# Nanobody replacements against the ribosomal silencing factor RsfS

The starting design was a 118-residue nanobody modelled against RsfS from a Christensenellaceae bacterium. Structures and outcomes alike were computed rather than measured, with each replacement's effect inferred from the predicted interface.

Target sequence: MQKNDSSAVIKLAQHLFDRKAQQIELLKVSHLTILTDYLLIASGTNSLHVKALAEYIDSKAMELGFEIRRQEGYNEGRWVVLDYNYFVIHLFHPEDREYYRLDKLWEDGSNNVELYFLGEDKA

Starting nanobody: EVQLVESGGGLVQPGGSLRLSCAASGYSVSDLSTGWYRQAPGKGREFVAAILVFGMTNYADSVKGRFTISRDNSKNTVYLQMNSLRAEDTAVYYCAARSLRSNGELYWGQGTQVTVSS

This is the structural model for those sequences.
């Protein structure tokens, strides 16, 4: 039973990266709220890409055994929320990512989870 | 009303092949993600493969390279081609459709039995 473990959410982050999602951040927020333990935040390049990322990552989450609790915003493809209880995935259109700055709202200076595949991989 | 009808299950020897079909009604297979799950006796239901709204496919690691999911929009049908079957593939296979528009609700078929045995 792997509830509250970051390893599954890191795998999902890598899947978003493999599908060309941008600005991928994983924040641990269990010390800031009781509503969830992790926020996985990413951007698509346009609304269609955001919707495609949502479909893809939900399928990957289901493969890992996570049942979605709720979703919001899928039809618009501007800010999609996929809530899996122990983690919540936020997928943004690039304009909405810059407007809302959700990552800055929840960032506390030490809660960013390192994502190894963003570093030297593209060099 | 979404309805899913599986067919193509049966008894097959190890190393053999089967092709499962999922005939859909009440939606277009191009508009919802459609895929396959399986359940062996006494075990939980396990993801096998899906073909997604925008055409991408997803496979469980245990079947990757052996199973191929596809769809035929003109027949509104999704197929699972199962090759190199093993005893551990024995299960009831369920077709499922999933709509993020309806908050991720799953619609299930009745299941078709696949038995891999000498």
């Amino acid at each position: 039973m792997q509830k509250n473990d970051s390893s599954a959410v890191i795998k999902l982050a890598q899947h978003l990266f493999d599908r060309k999602a941008q600005q991928i951040e994983l924040l641990k927020v269990s010390h800031l709220t009781i509503l969830t333990d992790y926020l996985l935040i990413a951007s698509g390049t346009n609304s269609l890409h955001v919707k495609a990322l949502a479909e893809y990552i939900d399928s990957k989450a289901m493969e890992l055994g996570f049942e979605i609790r709720r979703q919001e915003g899928y039809n618009e493809g501007r800010w999609v929320v996929l809530d899996y209880n122990y983690f919540v995935i936020h997928l943004f259109h690039p304009e909405d990512r810059e407007y809302y700055r959700l990552d800055k709202l929840w960032e506390d200076g030490s809660n960013n989870v390192e994502l190894y595949f963003l570093g030297e991989d593209k060099a | 009303e979404v309805q899913l009808v599986e067919s193509g299950g049966g008894l097959v020897q190890p190393g053999g092949s089967l092709r499962l079909s999922c005939a859909a009604s009440g939606y277009s297979v191009s508009d919802l993600s459609t895929g396959w799950y399986r359940q062996a006796p006494g075990k939980g239901r396990e993801f096998v493969a899906a073909i997604l709204v925008f055409g991408m496919t997803n496979y469980a690691d245990s079947v990757k390279g052996r199973f191929t999911i596809s769809r035929d929009n003109s027949k509104n049908t999704v197929y699972l081609q199962m090759n190199s079957l093993r005893a551990e593939d024995t299960a009831v296979y369920y077709c499922a459709a999933r709509s993020l528009r309806s908050n991720g609700e799953l619609y299930w078929g009745q299941g078709t039995q696949v038995t891999v045995s000498s």

Numbering runs sequentially along each chain, not by an antibody scheme. The nanobody sat mainly along the target helix bearing E55, D58, S59, M62 and E63. Its CDR2 covered one side of this helix, while framework residues Y37 and F47 rested on target M62 and E63, respectively. In CDR3, R98 formed a salt bridge with target D58, and L100 reached between the helix and target Y74.

## Round 1: F54L/R101Y

Binder F54 lay against target L48, K51, A52 and E55, and binder R101 against target Y74. The variant scored far below the starting design, which was kept. It had no reliable pose. Leucine may have covered the helix less well than a phenyl ring, but tyrosine could equally have been responsible.

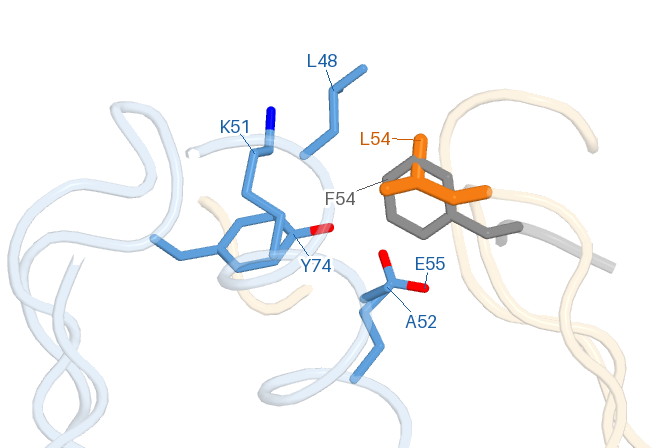
F54L near target L48, K51, A52, E55 and Y74, with the old side chain gray, the new one orange and target residues blue. These views use one predicted model apiece and draw its polar contacts as dashes; the text counts only contacts that most of the models share.

## Round 2: R101E/L106Q

In CDR3, R101 touched target Y74 and L106 touched target M62. The calculation favored the pair, and this became the working design.

E101 packed against and hydrogen-bonded to target N75, and made a backbone hydrogen bond with target Q71. Binder L100 lost its own bond to Q71 but reached target L82, while Q106 only grazed M62. The new polar contacts may have helped, although neither replacement was tested alone.

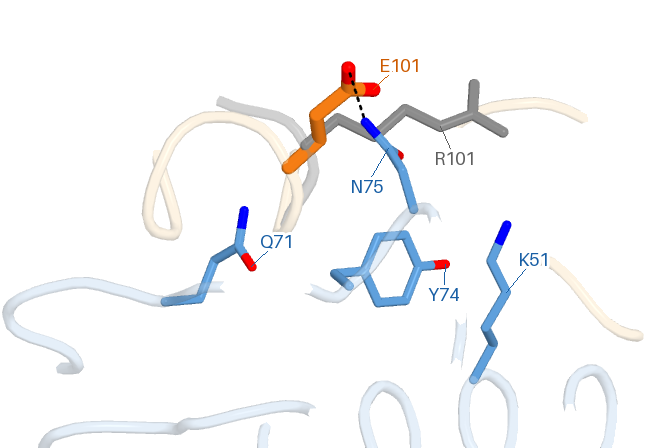
R101E with target K51, Q71, Y74 and N75.

## Round 3: S33L/A50L/V53R/N103G

Binder S33 hydrogen-bonded to target E55, V53 packed against that glutamate, and A50 had no consistent contact. Binder N103 touched target R70 and bonded to the backbone of Q71. The variant scored above the working design, and all four replacements were carried forward.

The pose shifted. L33 now covered target D58, S59 and M62, L50 met S59, M62 and E63, and R53 formed a salt bridge with E55. G103 made little contact. Binder Y37 and R98 gained hydrogen bonds to the target backbone at M62 and D58, respectively, while binder F54 left K51 and A52. Larger nonpolar side chains on the helix, together with a complementary charge, plausibly outweighed the losses.

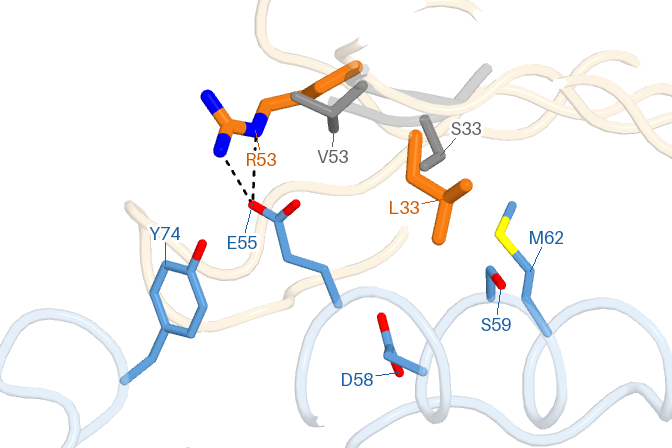
S33L and V53R with target E55, D58, S59, M62 and Y74, the old binder laid onto the new pose.

## Round 4: T34V/L52S/E101L

Binder T34 had no steady partner, L52 touched target S59, and E101 by now rested on target Y74. This set was favored and became the working design.

L101 stayed on Y74, V34 brushed target M62, and S52 made no lasting contact. Binder R53 and F54 gained packing against target E55, while L50 left M62. Leucine may suit the aromatic face of Y74 better than a carboxylate does, though the gain belonged to the whole set.

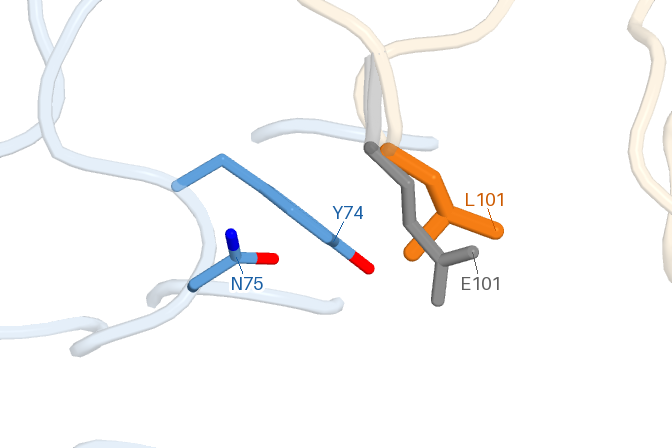
E101L with target Y74 and N75.

## Round 5: L50N/G103N/Q106M

Binder L50 lay on target S59 and E63, G103 skimmed I68 and Q71, and Q106 now touched E67. The calculation strongly disfavored the variant, which was dropped. No dependable pose emerged. Asparagine at 50 may have put a polar group where nonpolar packing was preferred. Asparagine at 103 had been accommodated earlier, before the pose shifted.

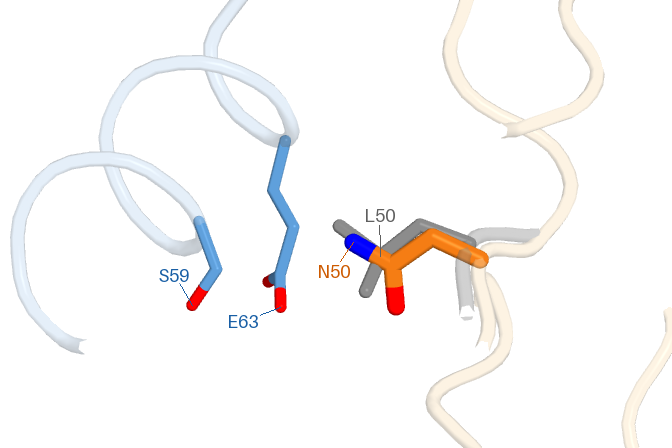
L50N with target S59 and E63, the variant laid onto the earlier design's pose.

## Round 6: L50P/L101Q

These replacements removed the binder leucines lying on target S59 and E63 (L50) and on Y74 (L101). The result scored below the working design and was not kept.

P50 retained only E63, while Q101 still touched Y74. Binder F47 gained target M62, but Y37 lost both its packing and its hydrogen bond there, and R98 lost target I68. Proline may have distorted its strand and unsettled the neighboring framework, although a cost from glutamine could not be excluded.

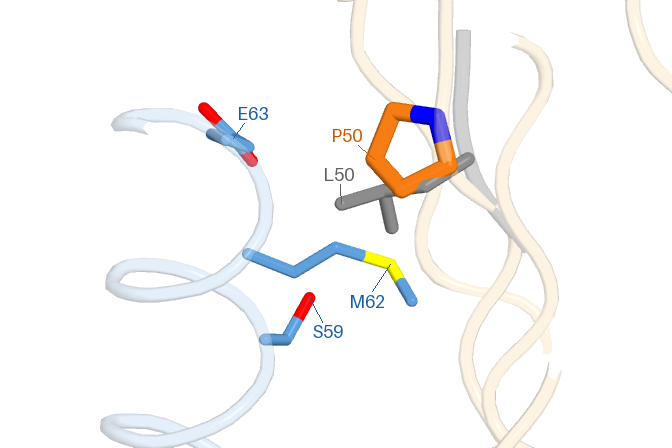
L50P with target S59, M62 and E63.

## Round 7: G35S/N58V/L100Y

Binder G35 was just within reach of target M62, and binder N58 hydrogen-bonded to target E63. L100 nestled among target A54, E55, D58, Y74 and L82, with a backbone bond to Q71. The variant scored far below the working design and could not be placed confidently. Tyrosine may have been too large for the leucine's niche, and valine has no side-chain group to bond with E63.

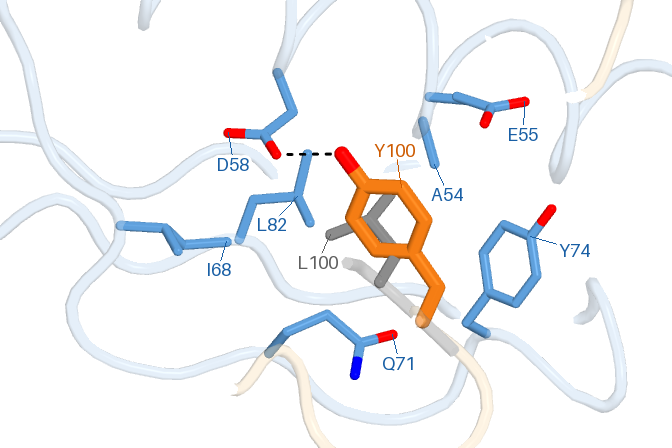
L100Y with target A54, E55, D58, I68, Q71, Y74 and L82.

## Round 8: V34Y/R98K/G103T/G104Y

Binder V34 lightly touched target M62, as both glycines did I68 and Q71. Besides its salt bridge, R98 bonded to the target backbone at D58 and F66 and packed against M62 and I68. The combination was heavily disfavored, with no trustworthy pose. Lysine keeps the charge but probably cannot reproduce the guanidinium group's spread of hydrogen bonds. The added bulk elsewhere was another possible cause.

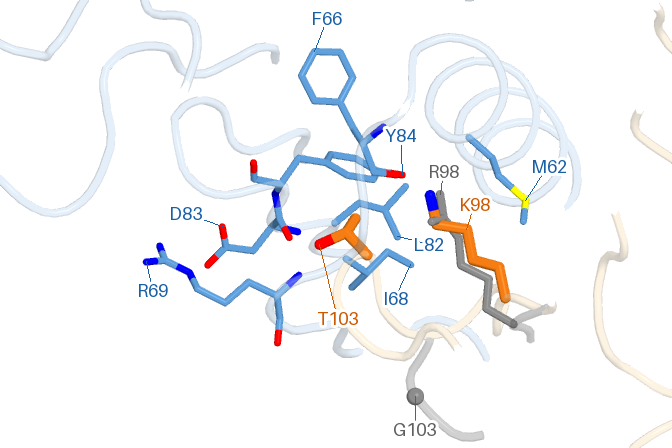
R98K and G103T with target M62, F66, I68, R69, L82, D83 and Y84, the variant laid onto the earlier design's pose.

## Round 9: F54H/R98G/L100T/Q106S

Binder F54 rested on target E55 and Q106 on E67, while R98 and L100 flanked target D58. The variant fell far below the working design, and its placement was uncertain. Shortening both central CDR3 side chains probably removed the salt bridge and much of the nonpolar packing at once.

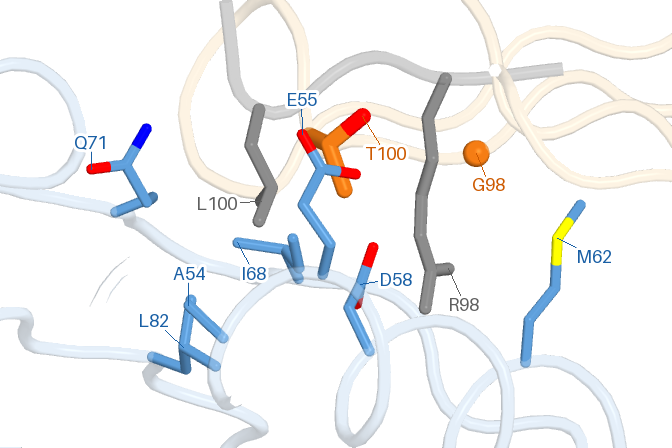
L100T and R98G with target A54, E55, D58, M62, I68, Q71 and L82, the variant laid onto the earlier design's pose.

## Round 10: G35R/G103Y/Q106H

Binder G35 and G103 made only glancing contact, at target M62 and at I68 and Q71, while Q106 lay against E67. The calculation strongly disfavored the set and gave no confident pose. The sparse original contacts did not explain this, but the glycines may have allowed a close approach or a necessary backbone shape.

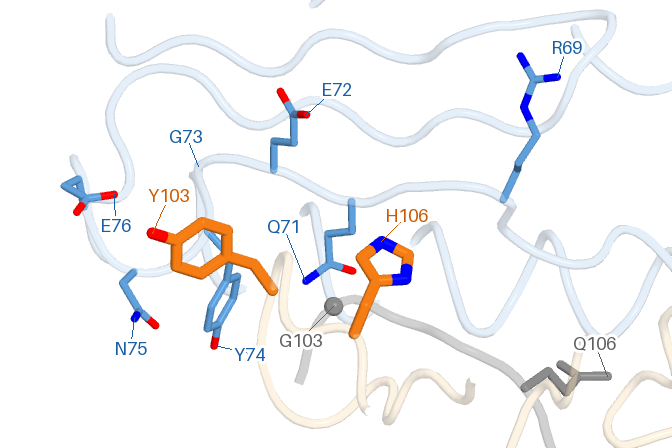
G103Y and Q106H with target R69, Q71, E72, G73, Y74, N75 and E76.

## Round 11: L50I/R98G/L101I

Isoleucine replaced the binder leucines on target S59 and E63 and on Y74, and glycine replaced the arginine paired with target D58. This variant scored far below the working design, without a reliable pose. Losing the arginine's network seemed the likeliest cause, so the round said little about isoleucine.

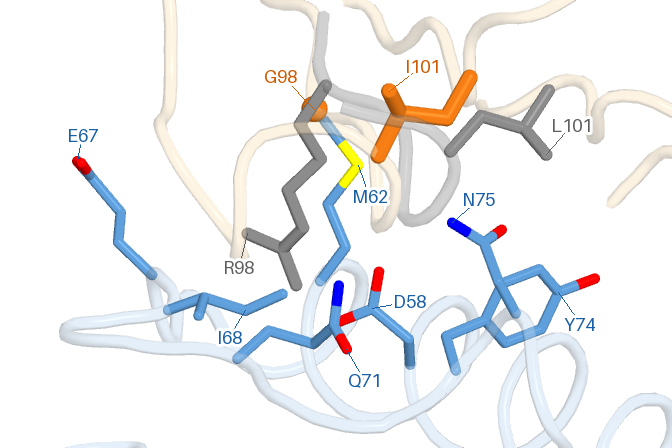
R98G and L101I with target D58, M62, E67, I68, Q71, Y74 and N75, the variant laid onto the earlier design's pose.

## Round 12: L50I/F54W/A96Y

Binder L50 touched target S59 and E63, F54 touched E55, and A96 sat at the edge of M62. The set was strongly disfavored, and no convincing complex formed. Here R98 was intact. The larger aromatics may have crowded the helix, or the branching of isoleucine may have fitted poorly.

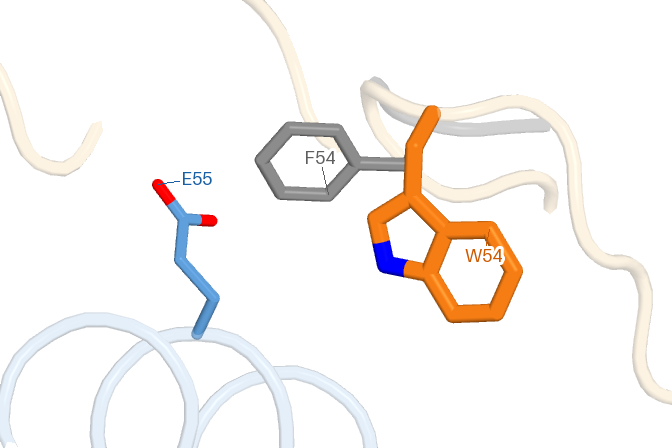
F54W with target E55, the variant laid onto the earlier design's pose.

## Round 13: L33T/V34T/R53E/G103N

Binder L33 spanned target D58, S59 and M62, and R53 paired with target E55 and hydrogen-bonded to Y74. V34 and G103 were marginal contacts. The variant scored far below the working design, with its pose unresolved. Glutamate at 53 would face another negative charge, a plausible penalty on top of the packing lost at 33.

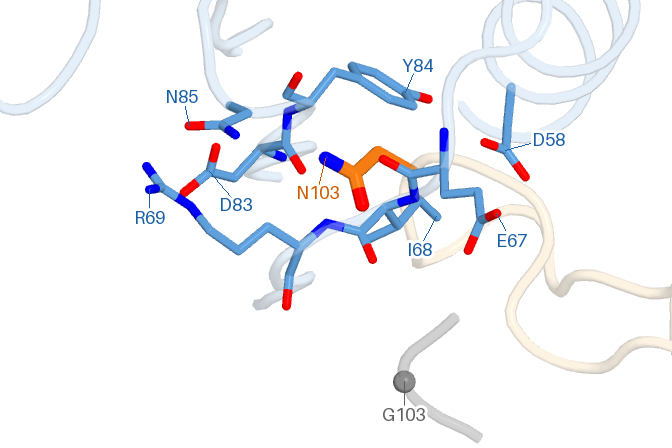
G103N with target D58, E67, I68, R69, D83, Y84 and N85, the variant laid onto the earlier design's pose.

## Round 14: G35R/N58Q

Binder G35 lay near target M62, and binder N58 packed against and bonded to target E63. The calculation heavily disfavored the pair, leaving no credible pose. Glutamine preserves the amide, though with a longer reach. Arginine at 35, shared with round 10, was the more drastic change and may not have fitted.

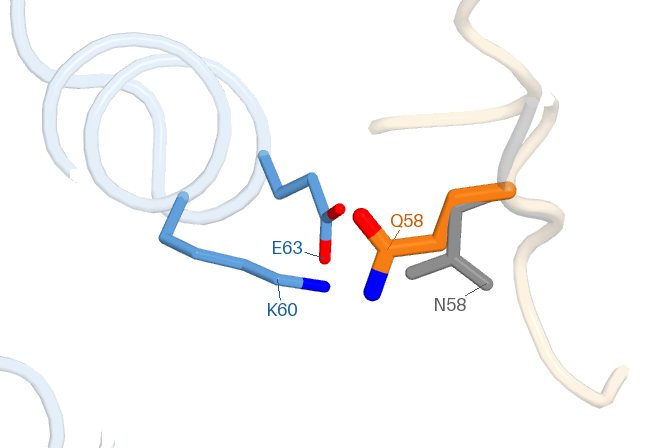
N58Q with target K60 and E63, the variant laid onto the earlier design's pose.

## Round 15: R98Y/G103H

Binder R98 linked target D58 to the loop at F66 and I68, which G103 only brushed. The variant scored far below the working design and had no settled placement. Tyrosine cannot form the salt bridge, and histidine may have constrained the CDR3 turn.

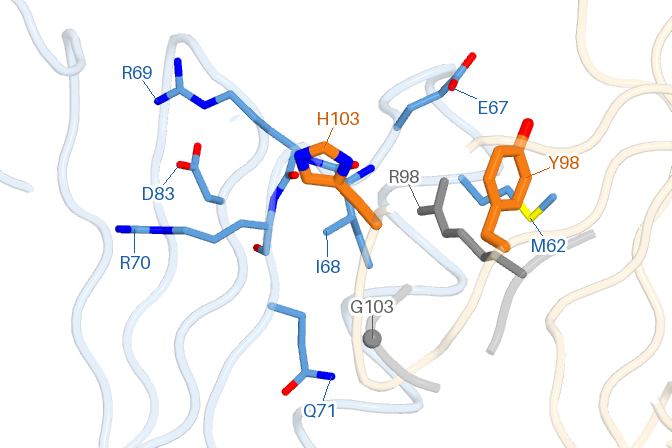
R98Y and G103H with target M62, E67, I68, R69, R70, Q71 and D83, the variant laid onto the earlier design's pose.

## Round 16: L50Y/G104E

Binder L50 sat against target S59 and E63, and G104 passed close to I68 and Q71. The pair was strongly disfavored, with no dependable pose. Tyrosine may have overfilled the space at 50, or glutamate may have suited neither the turn nor this acidic surface.

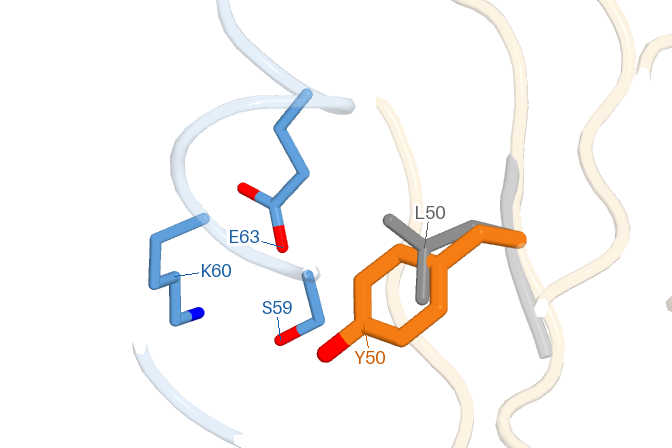
L50Y with target S59, K60 and E63, the variant laid onto the earlier design's pose.

## Round 17: L33H/R98D/G103N

Binder L33 and R98 both contacted target D58 and M62, while G103 grazed I68 and Q71. The variant scored far below the working design and yielded no confident pose. Aspartate at 98 probably turned attraction to D58 into repulsion, and histidine may have packed less well at 33.

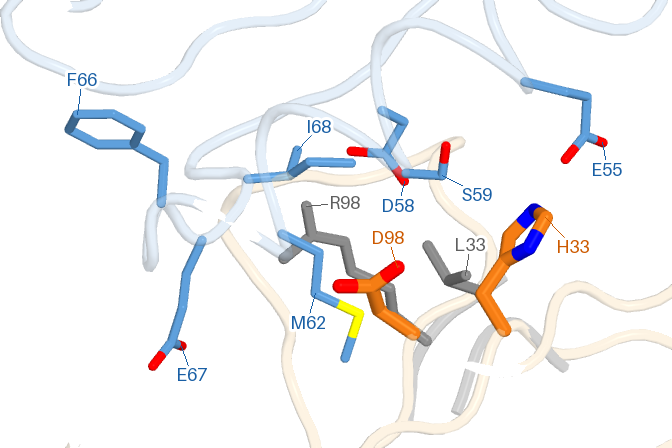
R98D and L33H with target E55, D58, S59, M62, F66, E67 and I68, the variant laid onto the earlier design's pose.

## The final design and what the target wants

The best design came from round 4 and carried S33L/T34V/A50L/L52S/V53R/R101L/N103G/L106Q. It scored far above the start, with a confidently predicted interface.

Final nanobody: EVQLVESGGGLVQPGGSLRLSCAASGYSVSDLLVGWYRQAPGKGREFVALISRFGMTNYADSVKGRFTISRDNSKNTVYLQMNSLRAEDTAVYYCAARSLLSGGEQYWGQGTQVTVSS

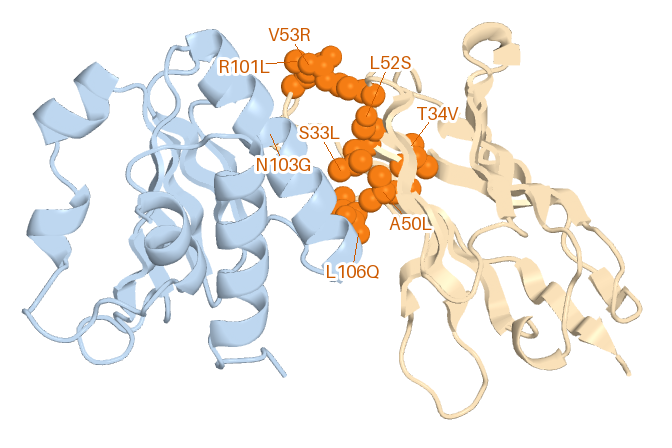
The whole final complex, with the target pale blue, the binder pale orange and side chains that differ from the start as orange spheres.

The predictions favored arginines facing the acidic helix: binder R53 at target E55, and binder R98 at target D58 and the nearby backbone. They favored leucines for packing, with binder 33 and 50 along the helix around target S59, 100 among target A54, Y74 and L82, and 101 on Y74. Binder Y37, F47, F54 and M56 completed the cover of the helix, while binder N58 and W108 hydrogen-bonded to target E63 and E67, respectively.

The calculation disfavored every variant that replaced binder R98, L100 or the newly gained L50, put an acid at 53, or enlarged the small residues at 35, 96, 103 and 104 in the final design. Since replacements always came in groups, these are patterns rather than isolated effects. The modelled preference was for well-placed positive charges and medium-sized nonpolar side chains, with little added bulk around them.